The site to be bound on pyridoxamine 5'-phosphate oxidase from Amycolatopsis poses a mixed chemical problem. Its strands expose greasy side chains among threonines and charged groups, with loops and a short helical stretch around the edge. A partner has to cover the nonpolar surface without stranding polar atoms away from water. The binder here is a 63-residue minibinder with three helices. Nothing is measured in a lab: structures and outcomes alike are computational predictions.

Target sequence: MPMSDSLGLETLDREQCLSLLAGAGLGRVVFTSRAMPAIQPARFALHHGAIVVRTPSQSALFAGVLDSVVAFSVDEFAKDLGAGWFVTVVGRAAEVRDPLVTAELETLPLGCWTGRTDSRYLRIPIESVTGRRILGACSNEALSVIDAPDERSGRVCHS

Starting binder: SDDKLTRSEFIFLQAFIEMFQAFLRLARSGDVTDESKEEFKRSFEYFKKKFGKEVLQIIFELS

Predicted structure:
Amino acid sequence: MPMSDSLGLETLDREQCLSLLAGAGLGRVVFTSRAMPAIQPARFALHHGAIVVRTPSQSALFAGVLDSVVAFSVDEFAKDLGAGWFVTVVGRAAEVRDPLVTAELETLPLGCWTGRTDSRYLRIPIESVTGRRILGACSNEALSVIDAPDERSGRVCHS
Amino acid sequence: SDDKLTRSEFIFLQAFIEMFQAFLRLARSGDVTDESKEEFKRSFEYFKKKFGKEVLQIIFELS
Repeated sequence: MPMSDSLGLETLDREQCLSLLAGAGLGRVVFTSRAMPAIQPARFALHHGAIVVRTPSQSALFAGVLDSVVAFSVDEFAKDLGAGWFVTVVGRAAEVRDPLVTAELETLPLGCWTGRTDSRYLRIPIESVTGRRILGACSNEALSVIDAPDERSGRVCHS
Repeated sequence: SDDKLTRSEFIFLQAFIEMFQAFLRLARSGDVTDESKEEFKRSFEYFKKKFGKEVLQIIFELS
């Protein structure tokens, strides 16, 4: 087990990360665009060891990410306790072009964008995956580099 | 001293650093274009200016 518990974080192994990803449906594509960091929210599913995202065909996402290394970030946190998890997938993104595969992907709960007939599918193989769990409200104190400092009371932590 | 990161900023920043580390591995094998090397360098410099070297180093070591 990792010794990073000094930050109140538990490191998750690959199987735990994949299990959490399987139960989630919304994440963010992290990429570079015109030499600037960018984030695009996206509904997703796991499909044969990869993250799959359905996007509109004119999305700036495709202009920035095809055949590039990207990350995909997913998290869930309890509102008052600060407990939760985050998982990061990294892989080289590619478009899914095989019509048999896209027909299969149509059955997944990837959301409904305007103009469904012009949607495209992005595939991010899970070439690496990392994940962390925050175990309780008081664990947010150990993440002080993360939280905004104005709520010094820690009152969220105590509730 | 800089402002603390929000949780979203931290998650985004560590995701970017992991992406950058993967890119460096591909760059060593020659699997990337010069344009994408330059793009990643500029993006990393942006993060260094925005968050400071110390914060990036902490997150890099956690990743």

Each round makes one or two swaps in the baseline, the best design so far. Swapped residues always belong to the binder, and the residues they touch belong to the target.

Round 1 makes Phe16Tyr in helix 1 and Ser36Glu in helix 2. Phe16 only grazes the target's Val30 and Thr32, and Ser36 has no lasting partner. The variant should bind more tightly than the baseline, and both swaps carry forward. Tyr16 lies against Val30 and Pro37, while Glu36 forms a salt bridge with Arg92. Better ring packing and the new charge pair could each contribute.

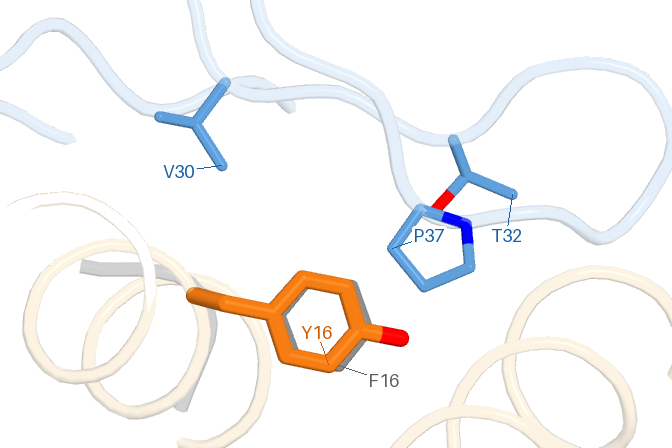
Phe16Tyr beside Val30, Thr32 and Pro37, with the old side chain gray, the new one orange and target residues blue. Throughout, dashed lines are the polar contacts of just the one model drawn; a bond that most other predictions lack is treated as absent in the text.

Round 2 pairs Glu18Asp in helix 1 with Arg42Met in helix 2. Glu18 rests on the target's Thr88 and Thr130 and hydrogen-bonds to the latter; Arg42 leans on Ala35. The result is likely a poorer binder, so the baseline stays. Met42 still touches Ala35. Asp18 keeps the hydrogen bond but loses the packing on Thr130, and the binder's Gln14 loses its bond to Thr88. The shorter acid may fit these threonines less well.

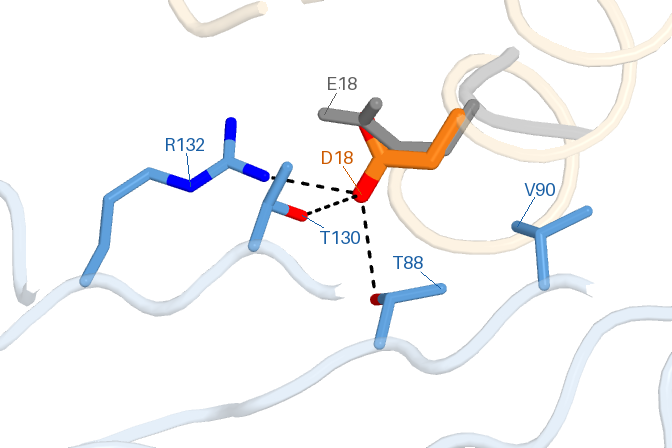
Glu18Asp with the target's Thr88, Val90, Thr130 and Arg132.

Round 3 combines Ile11Arg in helix 1 with Gln57Glu in helix 3. Ile11 sits against the target's Asp75, Phe77 and Phe86, and Gln57 against Val145. Predicted affinity is sharply reduced, and the pair is dropped. No reliable bound arrangement emerges, so the new contacts are unknown. Even with Asp75 nearby, a long, charged arginine plausibly suits this aromatic patch badly, though Glu57 may share the blame.

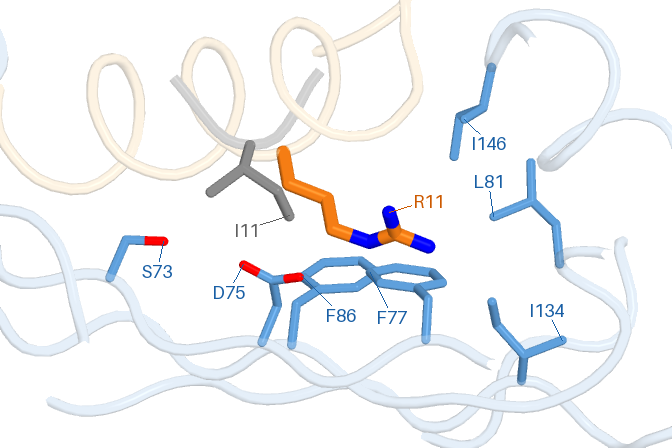
Ile11Arg overlaid on the earlier design's pose, near the target's Asp75, Phe77 and Phe86.

Round 4 tries Leu5Glu in the N-terminal loop and Glu36Ala. Leu5 touches the target's Val145 and makes backbone hydrogen bonds with Val145 and Asp147, while Glu36 pairs with Arg92. The modelled hold is looser, and neither swap is kept. Neither new residue finds a steady partner. Alanine cannot form the salt bridge, and an acid at position 5 may be unwelcome near Asp147, so either change could be responsible.

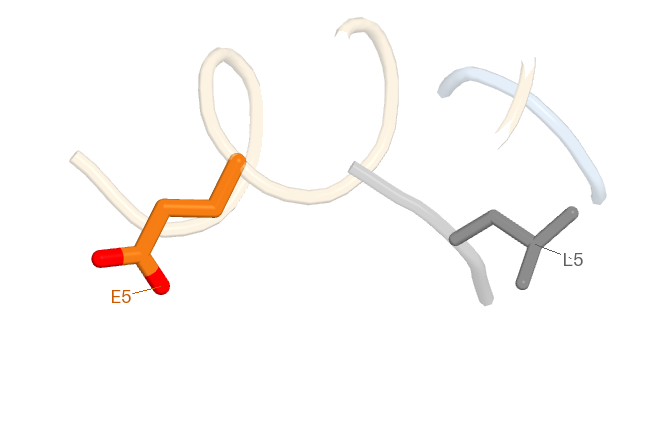
Leu5Glu with the old binder overlaid on the new pose, and no target residue close enough to draw.

Round 5 brings Met19Thr in helix 1 together with Glu36Ile. Met19 nestles among the target's Val30, Phe31, Val69, Val70 and Ala71, and Glu36 bridges to Arg92. Affinity is predicted to be badly compromised, and the baseline stands. The complex is too uncertain to read contacts from. A short, polar threonine probably cannot fill methionine's greasy niche, and isoleucine also gives up the charge pair.

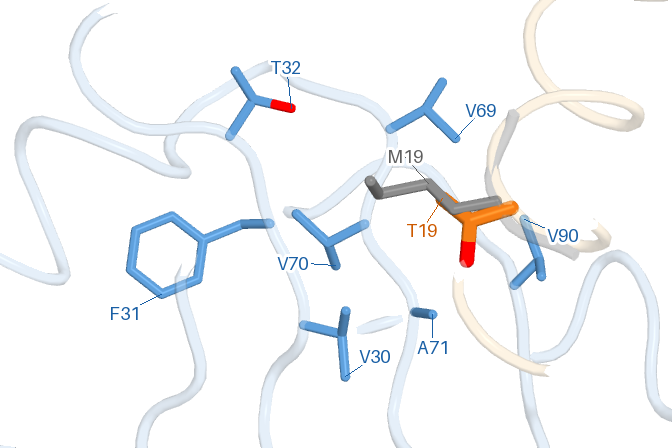
Met19Thr among the target's Val30, Phe31, Val69, Val70 and Ala71.

Round 6 makes Arg42Asp and, in helix 3, Glu61Leu. Arg42 touches the target's Ala35, and Glu61 touches Ala142. This variant should bind about as well as the baseline and is not adopted. Asp42 hardly reaches Ala35, while Leu61 settles against Leu7, Leu9 and Val145. The added nonpolar contact may offset small losses, or both positions may simply be tolerant.

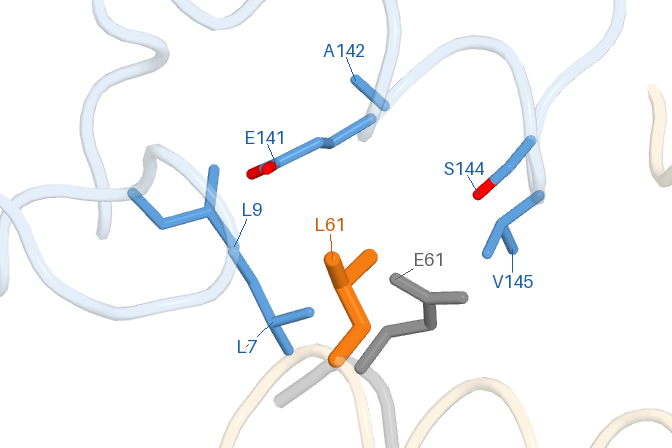
Glu61Leu near the target's Leu7, Leu9, Ala142 and Val145.

Round 7 tests Arg25Glu in helix 1 and Leu62Ala at the end of helix 3. Arg25 just brushes the target's Ser128; Leu62 rests on Phe86, and its backbone hydrogen-bonds to Arg132. The pair likely makes a weaker binder and is set aside. Glu25 has no stable contact, and Ala62 only skims Ser6, losing both of leucine's interactions. Since Arg25 contacts so little, the trimmed leucine is the likelier cause.

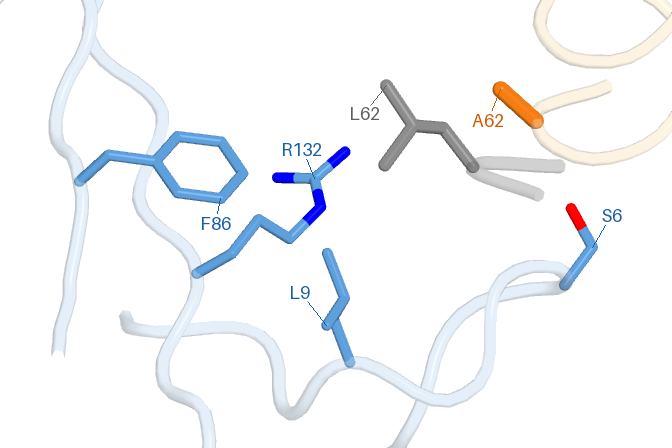
Leu62Ala with the target's Ser6, Leu9, Phe86 and Arg132.

Round 8 joins Phe10Met in helix 1 to Glu61Val. Phe10 lies against the target's Phe86, Val145 and Ile146, and Glu61 against Ala142. Computed affinity falls steeply, so both are discarded. No trustworthy pose remains. Position 61 accepts leucine in round 6, which points toward the loss of the phenyl ring that spans these hydrophobic residues. However, valine is a poorer helix former than leucine and could also hurt.

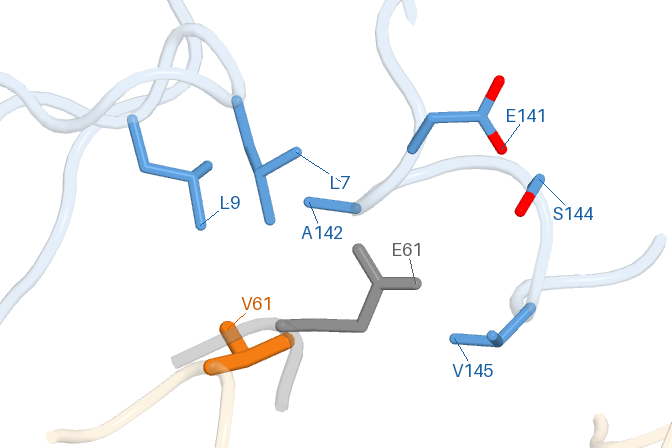
Glu61Val overlaid on the earlier design's pose, near the target's Leu7, Leu9, Ala142 and Val145.

Round 9 introduces Lys4Phe in the N-terminal loop and Glu18Trp. Lys4 lies alongside the target's Asp147, while Glu18 touches Thr88 and hydrogen-bonds to Thr130. The expected hold is far looser, and the baseline is unchanged. The binder's placement becomes uncertain. Tryptophan may be too bulky for the space over the threonines, and phenylalanine removes a positive charge beside an acid.

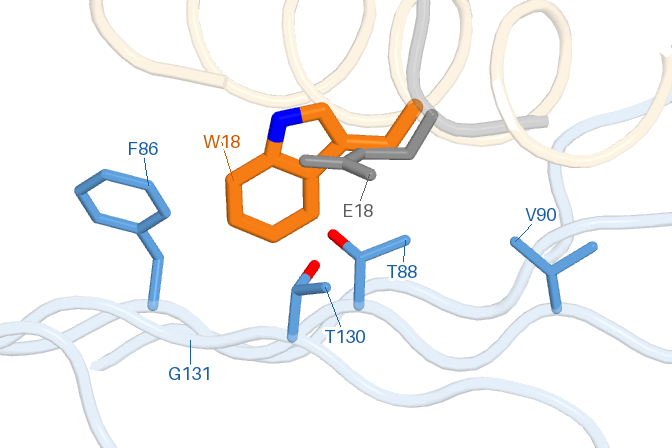
Glu18Trp with the target's Phe86, Thr88, Val90 and Thr130.

Round 10 makes Glu39Asp in helix 2 and Leu62Met. Glu39 contacts the target's Thr32, Arg34 and Ala35, hydrogen-bonding to the backbone of the last two. Leu62 touches Phe86 and bonds to Arg132 through its backbone. Predicted affinity is compromised, and the swaps are left behind. Asp39 retains only its contact with Ala35, apparently too short to bond to that loop. Met62 keeps the backbone bond but shifts to Leu7 and Leu9, which may also matter.

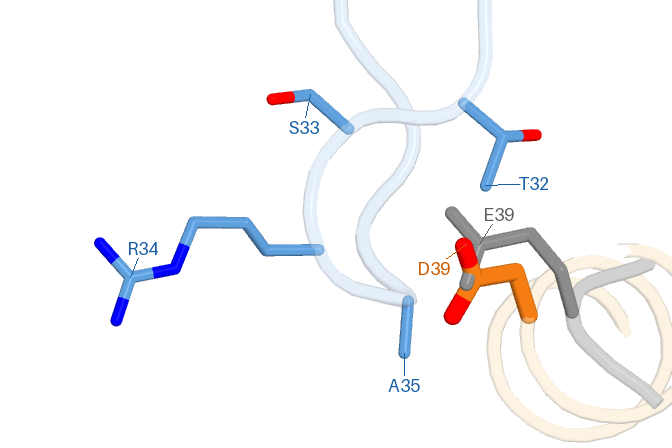
Glu39Asp beside the target's Thr32, Ser33, Arg34 and Ala35.

Round 11 couples Leu26Glu in helix 1 with Gln57Arg. Leu26 makes only glancing contact with the target's Val69, and Gln57 rests on Val145. The variant should bind roughly as tightly as the baseline, which stays in place. Glu26 gains a salt bridge with Arg92 but sits near the like-charged Glu127. Arg57 has no steady partner, and the binder's Leu5 slips off Val145. Gains and losses may cancel.

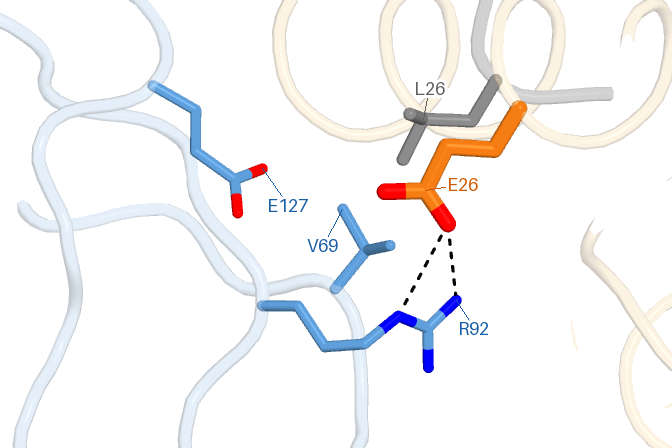
Leu26Glu near the target's Val69, Arg92 and Glu127.

Round 12 makes a single swap, Ile11Leu, where isoleucine meets the target's Asp75, Phe77 and Phe86. This is likely a better binder, and it becomes the baseline. Leu11 touches the same residues, so a change of partners does not explain the gain. Leucine branches farther from the backbone and favors helices, and it may fit the aromatic patch more comfortably while staying nonpolar.

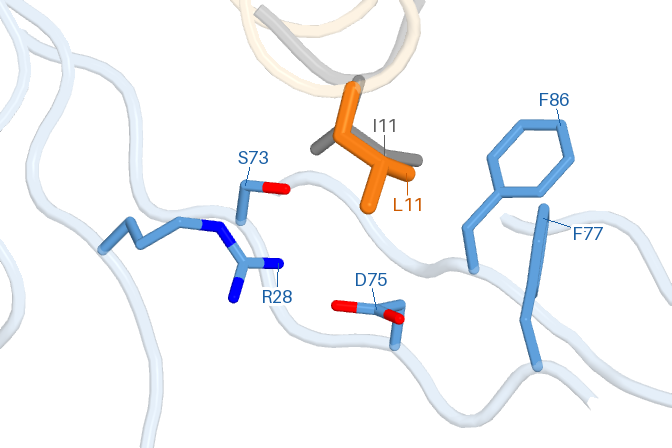
Ile11Leu with the target's Asp75, Phe77 and Phe86.

Round 13 combines Phe23Val and Leu26Arg, both in helix 1. Phe23 sits on the target's Val69, while Leu26 grazes Val69 and Arg92. Predicted affinity improves, and both swaps are kept. Val23 still touches Val69. Arg26 lies along it too and forms a salt bridge with Glu127, despite the nearby positive Arg92. The binder's Tyr16 also gains a hydrogen bond to the target's Thr32. Arginine's mix of packing and charge may help, as may the smaller side chain at 23.

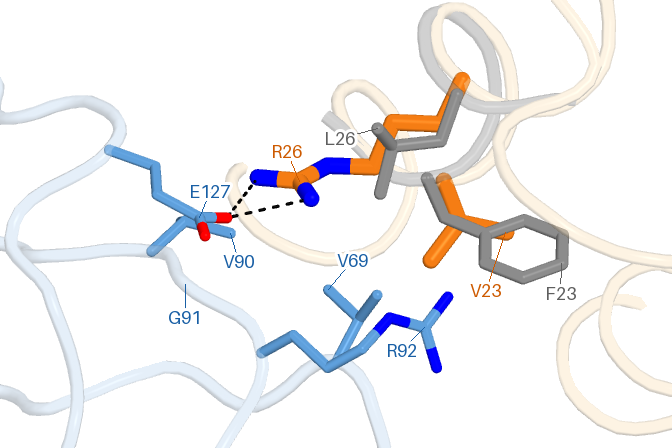
Leu26Arg and Phe23Val near the target's Val69, Arg92 and Glu127.

Round 14 tries Asp2Arg in the N-terminal loop and Ser43Gly in helix 2. Asp2 has no regular partner, and Ser43 touches the target's Ala35 and Met36. The modelled hold is tighter, making this the baseline. Arg2 also lacks a steady partner, Gly43 only brushes Ala35 and Pro37, and the binder's Arg42 returns to Ala35. These contacts offer no clear explanation for the gain.

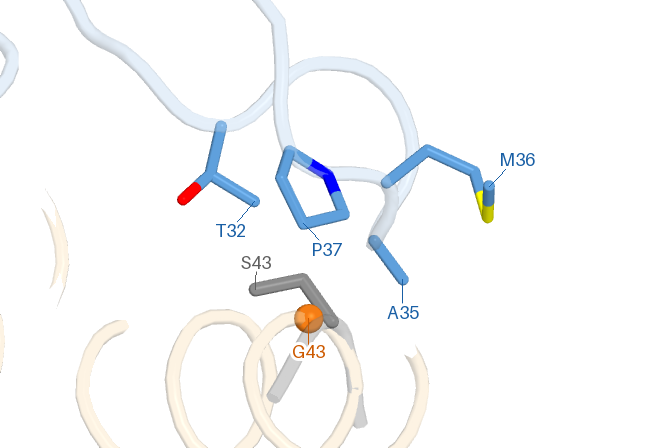
Ser43Gly beside the target's Thr32, Ala35, Met36 and Pro37.

Round 15 makes Arg26Lys and, in the loop after helix 1, Val32Lys. Arg26 lies on the target's Val69 and pairs with Glu127; Val32 is at the fringe of Val69 and Arg92. Affinity is expected to be severely compromised, and the pair is rejected. Lys26 keeps the salt bridge but leaves Val69, and Lys32 finds no partner. Farther off, the binder's Arg7 loses its bonds to the backbone of Ala78 and Lys79. Lost packing and extra positive charge near Arg92 are both plausible causes.

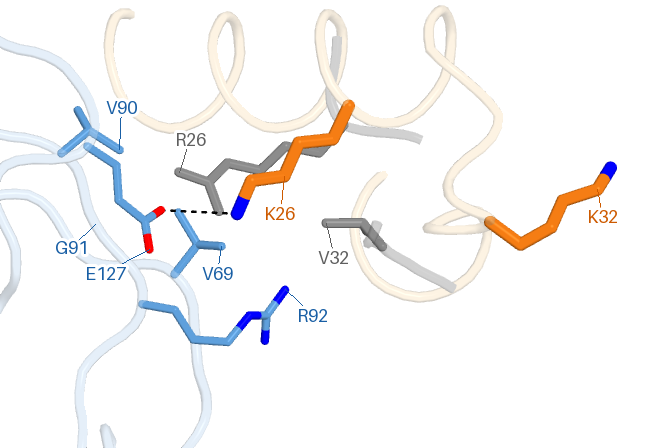
Arg26Lys and Val32Lys near the target's Val69, Arg92 and Glu127.

Round 16 pairs Arg7Glu in helix 1 with Leu62Asp. Arg7 rests on the target's Phe77 and hydrogen-bonds to the backbone of Ala78 and Lys79. Leu62 now touches Leu7 and Ala142, and still bonds to Arg132. The variant should bind less tightly, so the baseline holds. Glu7 stays on Phe77 but cannot donate arginine's hydrogen bonds. Asp62 gains bonds to the target's Ser6 and Leu7, yet approaches the like-charged Asp5. The new bonds apparently fail to repay these costs.

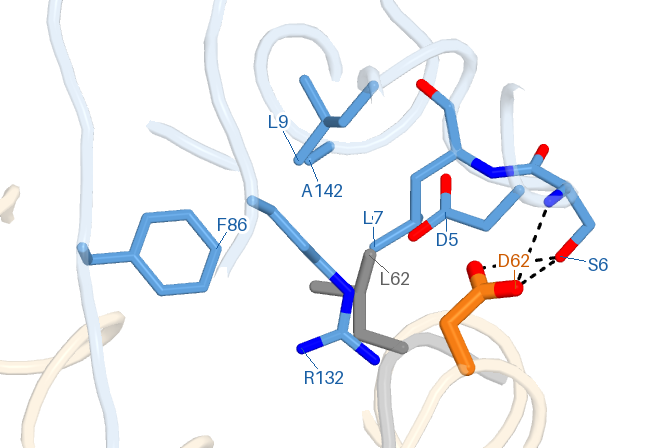
Leu62Asp with the target's Asp5, Ser6, Leu7 and Arg132.

Round 17 tests Arg7Asn and Arg26Ile. Arg7 contacts the target's Phe77 and the backbone of Ala78 and Lys79, while Arg26 contacts Val69 and Glu127. The result is likely a much poorer binder and is not kept. Asn7 remains on Phe77 without the backbone bonds, probably for lack of reach, and Ile26 makes no lasting contact. Both ends of helix 1 lose polar attachments, and their shares cannot be separated.

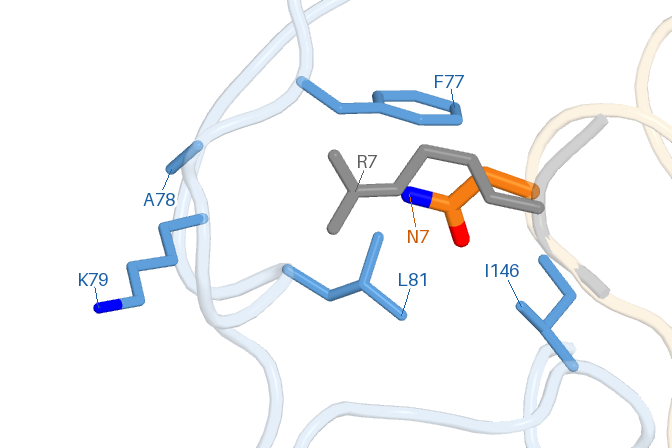
Arg7Asn beside the target's Phe77, Ala78 and Lys79.

The best design overall comes from round 14 and carries Asp2Arg, Ile11Leu, Phe16Tyr, Phe23Val, Leu26Arg, Ser36Glu and Ser43Gly. It is predicted to bind far better than the start, with a confidently modelled interface.

Final binder: SRDKLTRSEFLFLQAYIEMFQAVLRRARSGDVTDEEKEEFKRGFEYFKKKFGKEVLQIIFELS

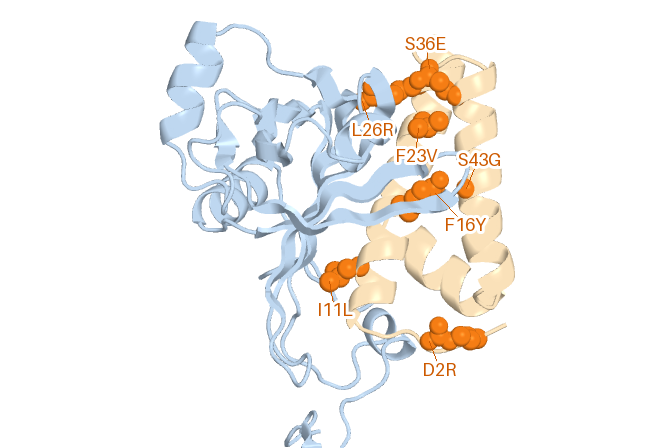
The whole final complex, with the target pale blue, the binder pale orange and side chains that differ from the start as orange spheres.

The predictions favor a nonpolar face on the binder's helix 1: an aromatic ring at 10 against the target's Phe86, Val145 and Ile146, leucine at 11 on Phe77 and Phe86, tyrosine at 16 over Val30 and Pro37, and methionine at 19 between Val30 and Val69. Valine suffices at 23, and leucine is preferred at 62. Only the leucine at 11 is tested alone, so the other preferences are inferred from paired swaps.

Around that core, they favor long polar side chains. The binder's Arg7 reaches the target's backbone at Ala78 and Lys79, Glu18 meets Thr130, Arg26 pairs with Glu127, Glu36 pairs with Arg92, and Glu39 lies against Thr32 and Ala35. They disfavor charge at 5, 11 or 62, a small polar residue at 19, bulk at 18, shortened acids at 18 or 39, and added positive charge at 32, near the target's Arg92.